Editing a minibinder against Dps

The target is Dps, the DNA starvation/stationary phase protection protein, which shields bacterial DNA during stress.

Target sequence: MAKSAAKNPTVKSPAVKAPTSSPAFVSDLKTSTRAAMIALLNKRLADAIDLKLAVKQAHWNIKGPSFIGIHLLLDEVSGRVEDHYDTIAERCVQLGGTAHGTLQSVAKATSLTPYPTDATAQDEHVRQISDHLGAFAKNCREAVDDADEAGDAITADIFTSIARAVDKDHWFIGAHLG

The site is mostly helical, with small nonpolar side chains, several basic residues and an acidic stretch. The binder has 70 residues and three helices.

Starting binder: GLTEEEAEEEAFRLYRRAVRRPGRNLDDDEKREALDTAADQFERHGPDRDDEDDRALYEALRRWRAARRR

A model of the two together, with the target as the first chain:
Amino acid sequence: MAKSAAKNPTVKSPAVKAPTSSPAFVSDLKTSTRAAMIALLNKRLADAIDLKLAVKQAHWNIKGPSFIGIHLLLDEVSGRVEDHYDTIAERCVQLGGTAHGTLQSVAKATSLTPYPTDATAQDEHVRQISDHLGAFAKNCREAVDDADEAGDAITADIFTSIARAVDKDHWFIGAHLG
Amino acid sequence: GLTEEEAEEEAFRLYRRAVRRPGRNLDDDEKREALDTAADQFERHGPDRDDEDDRALYEALRRWRAARRR
Repeated sequence: MAKSAAKNPTVKSPAVKAPTSSPAFVSDLKTSTRAAMIALLNKRLADAIDLKLAVKQAHWNIKGPSFIGIHLLLDEVSGRVEDHYDTIAERCVQLGGTAHGTLQSVAKATSLTPYPTDATAQDEHVRQISDHLGAFAKNCREAVDDADEAGDAITADIFTSIARAVDKDHWFIGAHLG
Repeated sequence: GLTEEEAEEEAFRLYRRAVRRPGRNLDDDEKREALDTAADQFERHGPDRDDEDDRALYEALRRWRAARRR
């Protein structure tokens, strides 16, 4: 910025007539960073929505000696995952992106393995959900690293918080195999 | 002109430079989606005027989209 002794800006302020500008709510992060974070957030949004449905699938179909405890725990986990993907989607929009949370978008973008629809026993469901939670937590930790490197500390903090919560649920579920 | 493939490679090279590590473990479709997302953002919001890497990326994304329309 030129030190102004009441001087006008330089004659070459052409960007004042640019056809686009950031909306009032979009952060001051540079456009490349916001775009990279938008893509990252939509990828993890698809994972989280897929995970929520996998958890509900297990919740509906689990049978076994610890049925009631796991049945109720899975519904609580599902609720927490729903809060996680809401946070992810809203950050995407705050950065100027469009959140892609439709069934078709999720099916195309998810990186999680398909949840088996022929699982019958408690231990199979517990193993599968534990593995899915672990994979999602790993993806969230990678997202922390990517956001931190890109210079978006807020997105990194969001994924750190989600990873911490998912690690706790991973423990709650996985301890049944122990 | 560049071919579509050459323009895409150049755009992704500049994308990685501007953002540092955005291309980790991306397959070809994910790379194209990342570039489309960036192109959309630059069209709506413009580049940061004082960021040389963003300006270069913006120009490369414009060339890439032009090559795709041919």

All structures here, and all verdicts on whether an edit strengthens, weakens or preserves binding, are computed rather than measured. Each round edits the parent sequence, meaning the best design so far, and is compared with it.

Round 1. Does Val19Tyr leave the binder's predicted affinity intact? Prediction: No, affinity drops sharply. In the binder's first helix, Val19 rests against target Ser32, Ala36 and Ala150. With tyrosine, the binder cannot be placed reliably, so its new contacts are unknown. The ring is probably too large for this spot. The parent sequence stays.

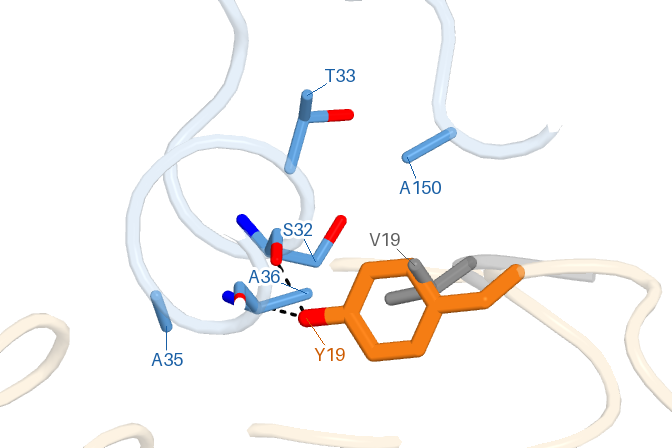
Val19Tyr near target Ser32, Ala36 and Ala150, with the old side chain gray, the new one orange and target residues blue. Dashes in these pictures mark polar contacts in a single prediction; the discussion ignores those that don't recur across predictions.

Round 2. How does Arg20Gly rate as a modification to predicted binding? Prediction: Beneficial, most likely. Either residue at this loop position only grazes target Glu149. Nearby, binder Arg21 gains contact with target Asp145, and binder Pro22 with target Ala36 and Asp146, though some contacts with target Lys30 and Ala150 go. Glycine's flexibility may let the loop settle better. The edit is carried forward.

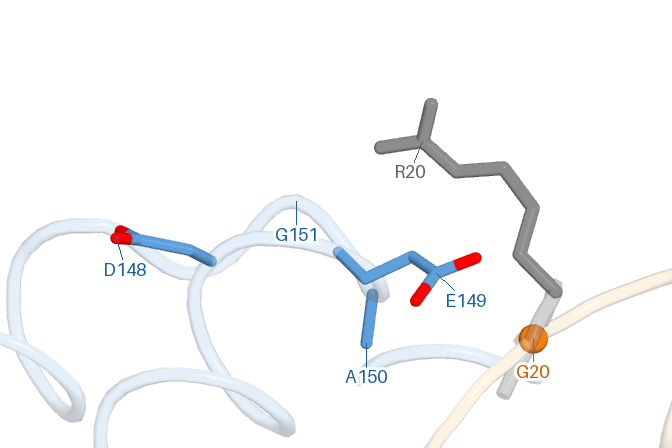
Arg20Gly near target Asp148, Glu149 and Ala150.

Round 3. If Arg21Met + Ala38Ile + Asp51Asn went into the binder, would the modelled complex be more or less stable? Prediction: Much less stable. Binder Arg21 loses its salt bridge to target Asp146, and binder Asp51 its bridge to target Lys30. The new Ile38 presses against target Ser32 and Ala35, and the binder shifts position. Lost charge pairs or added bulk could be responsible. All three edits are dropped.

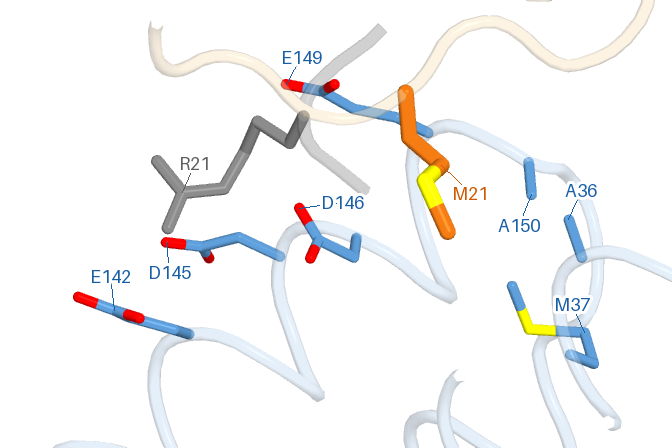
Arg21Met near target Ala36, Asp146, Glu149 and Ala150.

Round 4. If we swap in Gln41Leu, is the binder expected to hold the target any differently? Prediction: Not really; about the same as before. In the binder's second helix, Gln41 hydrogen-bonds to target Arg34 and the Gly96 backbone while touching Ala35 and Ile38. Leucine lies against all four and target Thr31, so added packing may offset the lost bonds. The parent sequence keeps glutamine.

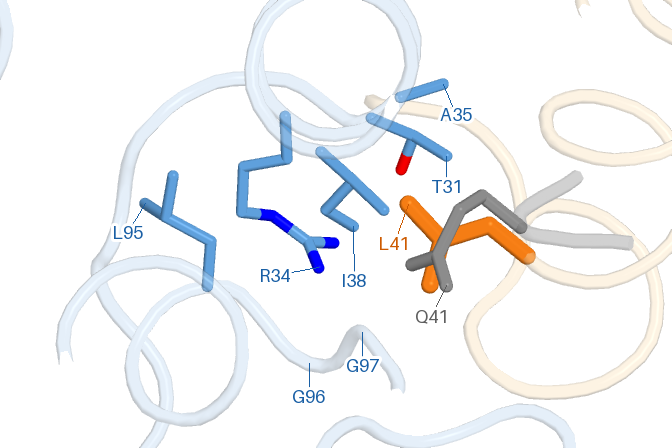
Gln41Leu among target Arg34, Ala35, Ile38 and Gly96.

Round 5. Would Gly20Arg + Pro22Ile + Arg44Glu improve, impair or maintain predicted binding? Prediction: Likely impairs it, greatly. The restored binder Arg20 pairs with target Glu149, but binder Arg21 loses its bridge to target Asp146. Binder Ile22 touches target Met37 in place of Ala150, and binder Glu44 lacks arginine's hydrogen bond to the target Gly96 backbone. Replacing both glycine and proline may disturb the loop, though no edit is isolated. None is kept.

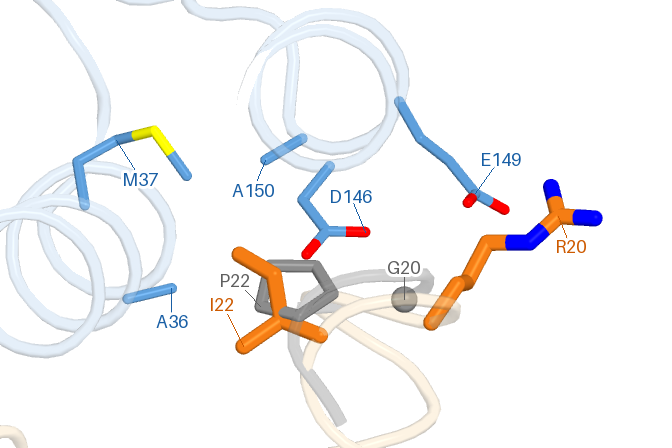
Pro22Ile and Gly20Arg near target Ala36, Met37, Asp146 and Glu149.

Round 6. Does Thr37Ile leave the binder's predicted affinity unchanged? Prediction: No, affinity actually increases. In the binder's second helix, Thr37 touches target Ala35 and Ile38. Isoleucine keeps both and reaches target Ala39. Exchanging a hydroxyl for more hydrocarbon plausibly suits this nonpolar patch. The edit joins the parent sequence.

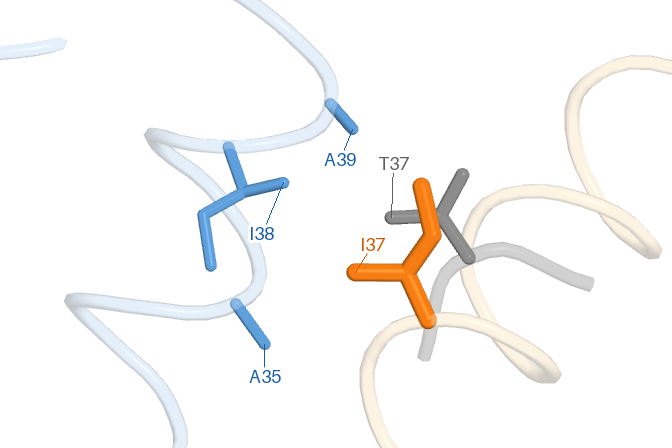
Thr37Ile beside target Ala35, Ile38 and Ala39.

Round 7. How does Val19Ile + Glu30Asn + Asp51Ile rate for predicted binding? Prediction: Very harmful, most likely. Binder Ile19 adds contact with target Ala150, but two salt bridges vanish. Binder Asn30 only hydrogen-bonds to target Lys43, and binder Ile51 merely leans on target Lys30. The lysines may need acidic partners, although crowding at binder position 19 is also possible. The edits are discarded.

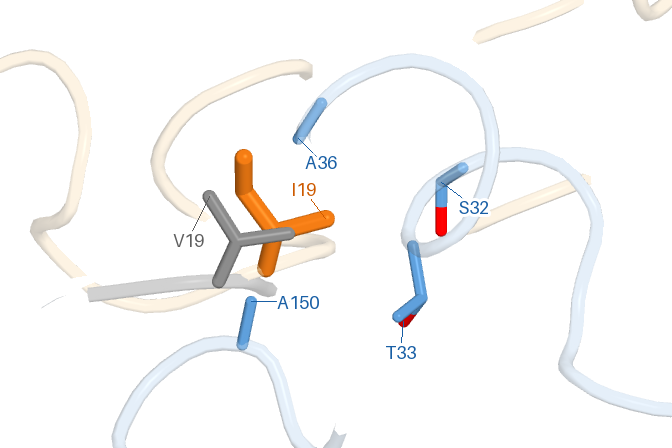
Val19Ile near target Ser32, Ala36 and Ala150.

Round 8. With Asn25Asp + Leu26Phe + Phe42Met, would the modelled complex be more or less stable? Prediction: More stable. Two binder loop positions without lasting contacts now engage: Asp25 forms a salt bridge with target Arg44, despite nearby target Asp47, and Phe26 lies against target Ala39 and Lys43. Binder Met42 touches target Thr31 and Ser32 as phenylalanine did, while binder Arg24 gains contacts with target Glu142 and Asp146. A better anchored loop may explain the gain, but credit belongs to the set. All three are carried forward.

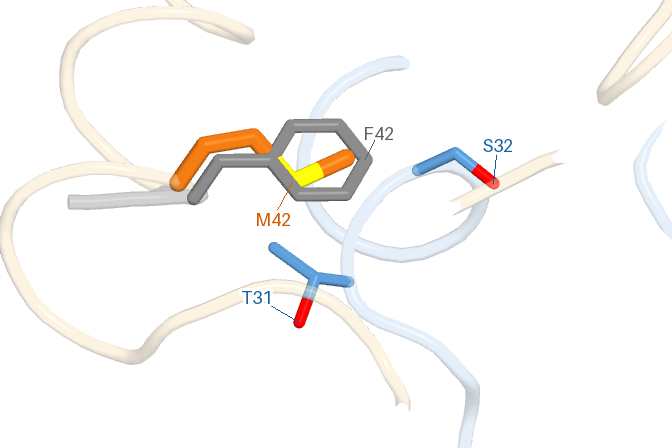
Phe42Met beside target Thr31 and Ser32.

Round 9. If we swap in His45Ile, does the predicted hold on the target change? Prediction: Not really. At the end of the binder's second helix, His45 touches target loop residues Ser22 and Pro23, whereas isoleucine reaches only Ser22. The histidine ring seems to contribute little that is essential. The parent sequence stays.

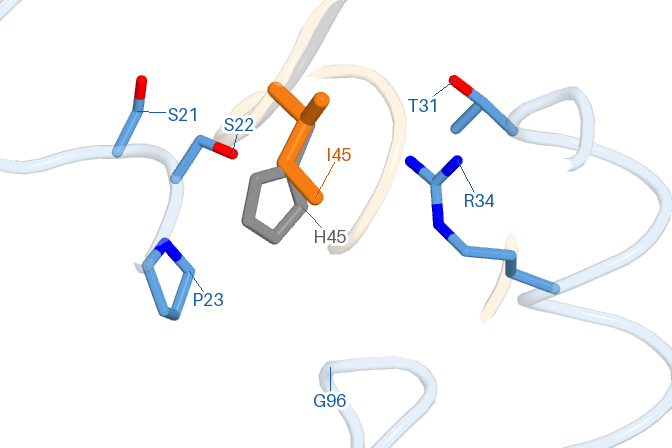
His45Ile near target Ser22, Pro23 and Arg34.

Round 10. Would Ile37Met improve, impair or maintain predicted binding? Prediction: Likely maintains it. Binder Met37 keeps target Ala35 and Ile38 but loses Ala39, with a few contacts changing elsewhere. This suggests that nonpolar character matters more here than reaching that particular alanine. Isoleucine is retained.

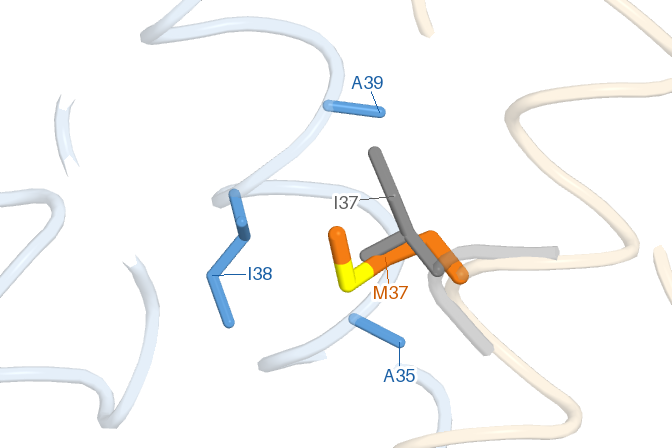
Ile37Met beside target Ala35, Ile38 and Ala39.

Round 11. Does Arg24Lys leave the binder's predicted affinity intact? Prediction: No, affinity drops. From the binder's loop, Arg24 touches target Glu142 and forms salt bridges with target Asp145 and Asp146. Lysine keeps the charge but finds no lasting partner, and binder Asp25 loses its bridge to target Arg44. Arginine's broad guanidinium group probably spans the two acids in a way lysine's single amine cannot. Arginine stays.

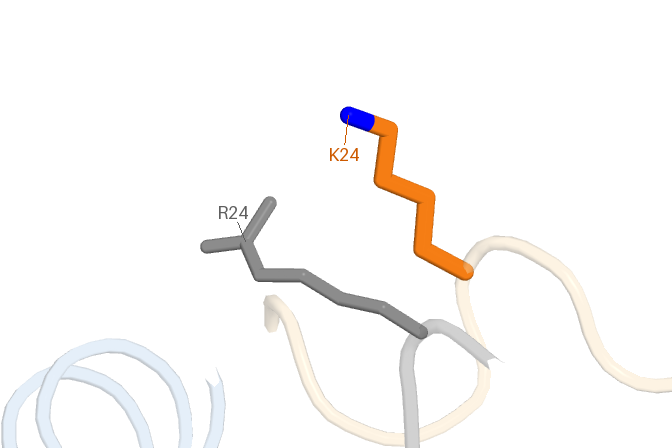
Arg24Lys, with the old binder laid onto the new pose and no target residue near enough to draw.

Round 12. How does Gln41Glu rate for predicted binding? Prediction: Neutral, most likely. Binder Glu41 turns the hydrogen bond with target Arg34 into a salt bridge and still touches target Ala35 and Ile38, but loses the bond to the target Gly96 backbone. Gain and loss may cancel. The edit is not adopted.

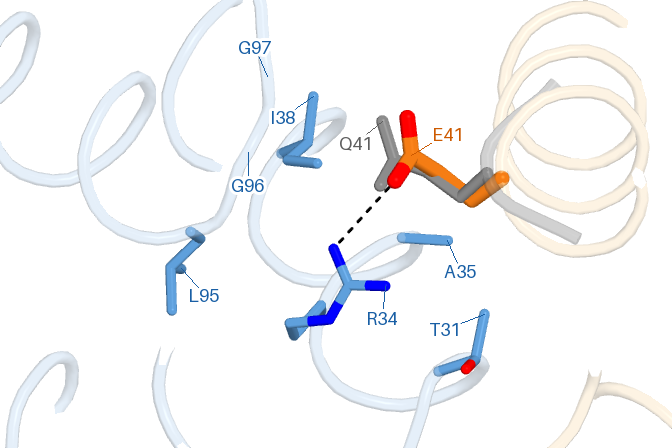
Gln41Glu among target Arg34, Ala35, Ile38 and Gly96.

Round 13. If Gly23Tyr went into the binder, would the modelled complex be more or less stable? Prediction: About equally stable. In the binder's loop, Gly23 just brushes target Asp146, and tyrosine makes no sustained contact. Binder Arg24 loses a backbone hydrogen bond to that aspartate but keeps its salt bridges. The ring apparently finds nothing useful to touch. Glycine remains.

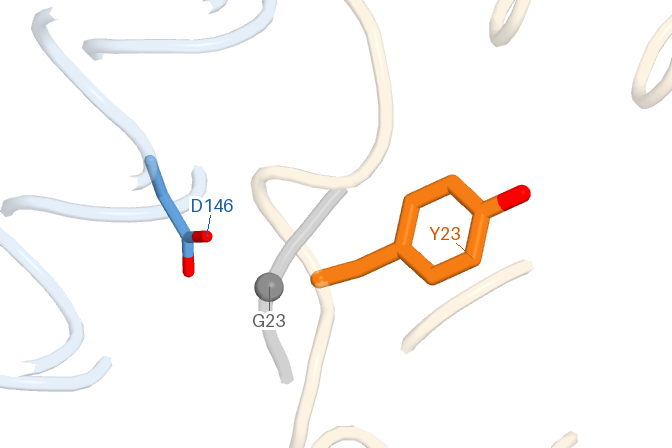
Gly23Tyr near target Asp146.

Round 14. If we swap in Asp25Ser + Glu30Asp + Ala34Leu, is the binder expected to hold on any differently? Prediction: Yes, its hold weakens. Binder position 25 trades its bridge with target Arg44 for hydrogen bonds to target Asp146, which binder Arg24 releases. The shorter binder Asp30 scarcely reaches target Lys43, and binder Leu34, like alanine, only skims target Ala39. The lost salt bridges are a plausible cause. The parent sequence stays.

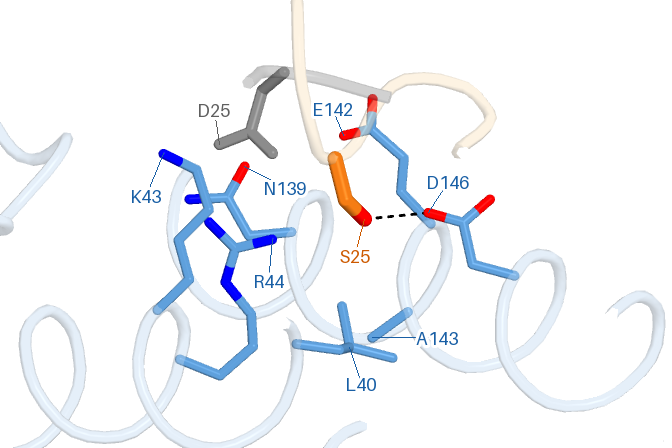
Asp25Ser near target Lys43, Arg44 and Asp146.

Round 15. Would Glu30Lys + Gln41Phe + Leu57Val improve, impair or maintain predicted binding? Prediction: Likely impairs it, severely. Binder Lys30 loses glutamate's pairing with target Lys43, and binder Phe41 replaces hydrogen bonds with packing, much as leucine did. In the third helix, binder Val57 loses a faint contact with target Ser32. Binder Asp25 also parts from target Arg44. The charge reversal is a reasonable suspect, but is not tested alone. None of the edits is kept.

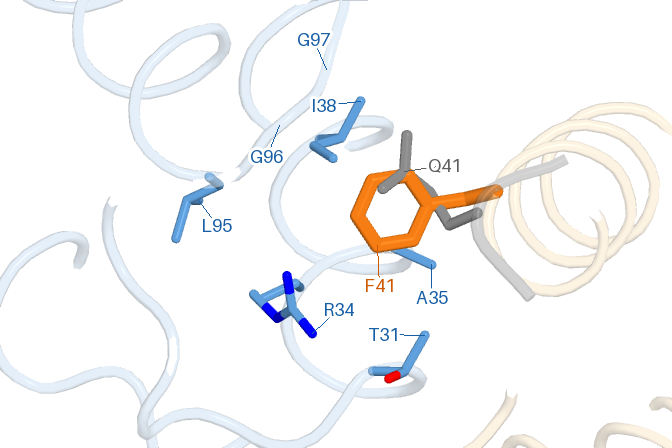
Gln41Phe among target Thr31, Arg34, Ile38 and Gly96.

The best design comes from round 8 and carries Arg20Gly + Asn25Asp + Leu26Phe + Thr37Ile + Phe42Met. It is predicted to bind far better than the start, with a confidently modelled interface.

Final binder: GLTEEEAEEEAFRLYRRAVGRPGRDFDDDEKREALDIAADQMERHGPDRDDEDDRALYEALRRWRAARRR

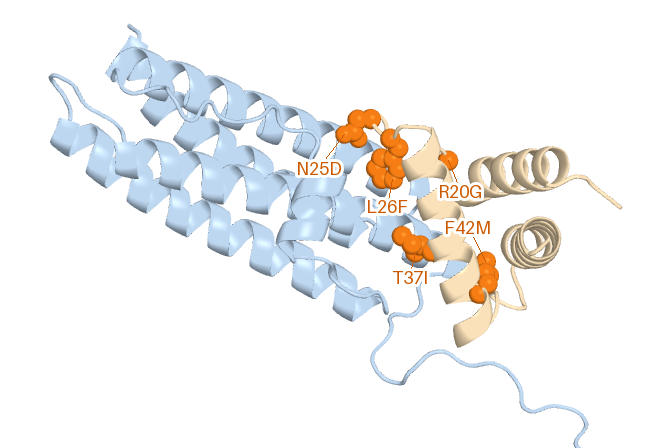
The whole final complex, with the target pale blue, the binder pale orange and side chains that differ from the start as orange spheres.

What does Dps want from a binder? Along the target helix from Thr31 to Ala39, the predictions favor well-fitted nonpolar side chains: a compact valine at binder position 19 and isoleucine or methionine at 37. Binder position 41 accepts glutamine, leucine or glutamate, and 45 accepts histidine or isoleucine.

In the binder's loop, the predictions favor glycine at 20 and arginine at 24, the latter facing target Asp145 and Asp146. Binder Asp25, Phe26 and Met42 are favored as a group. Acidic partners for the target's lysines also appear valuable: binder Glu30 for target Lys43, and binder Asp51 for target Lys30. Every design replacing either acid has weaker predicted binding, though always alongside other edits.

The predictions argue against a bulky ring at binder position 19, lysine at 24, and combinations that give up several salt bridges, even when they add packing elsewhere.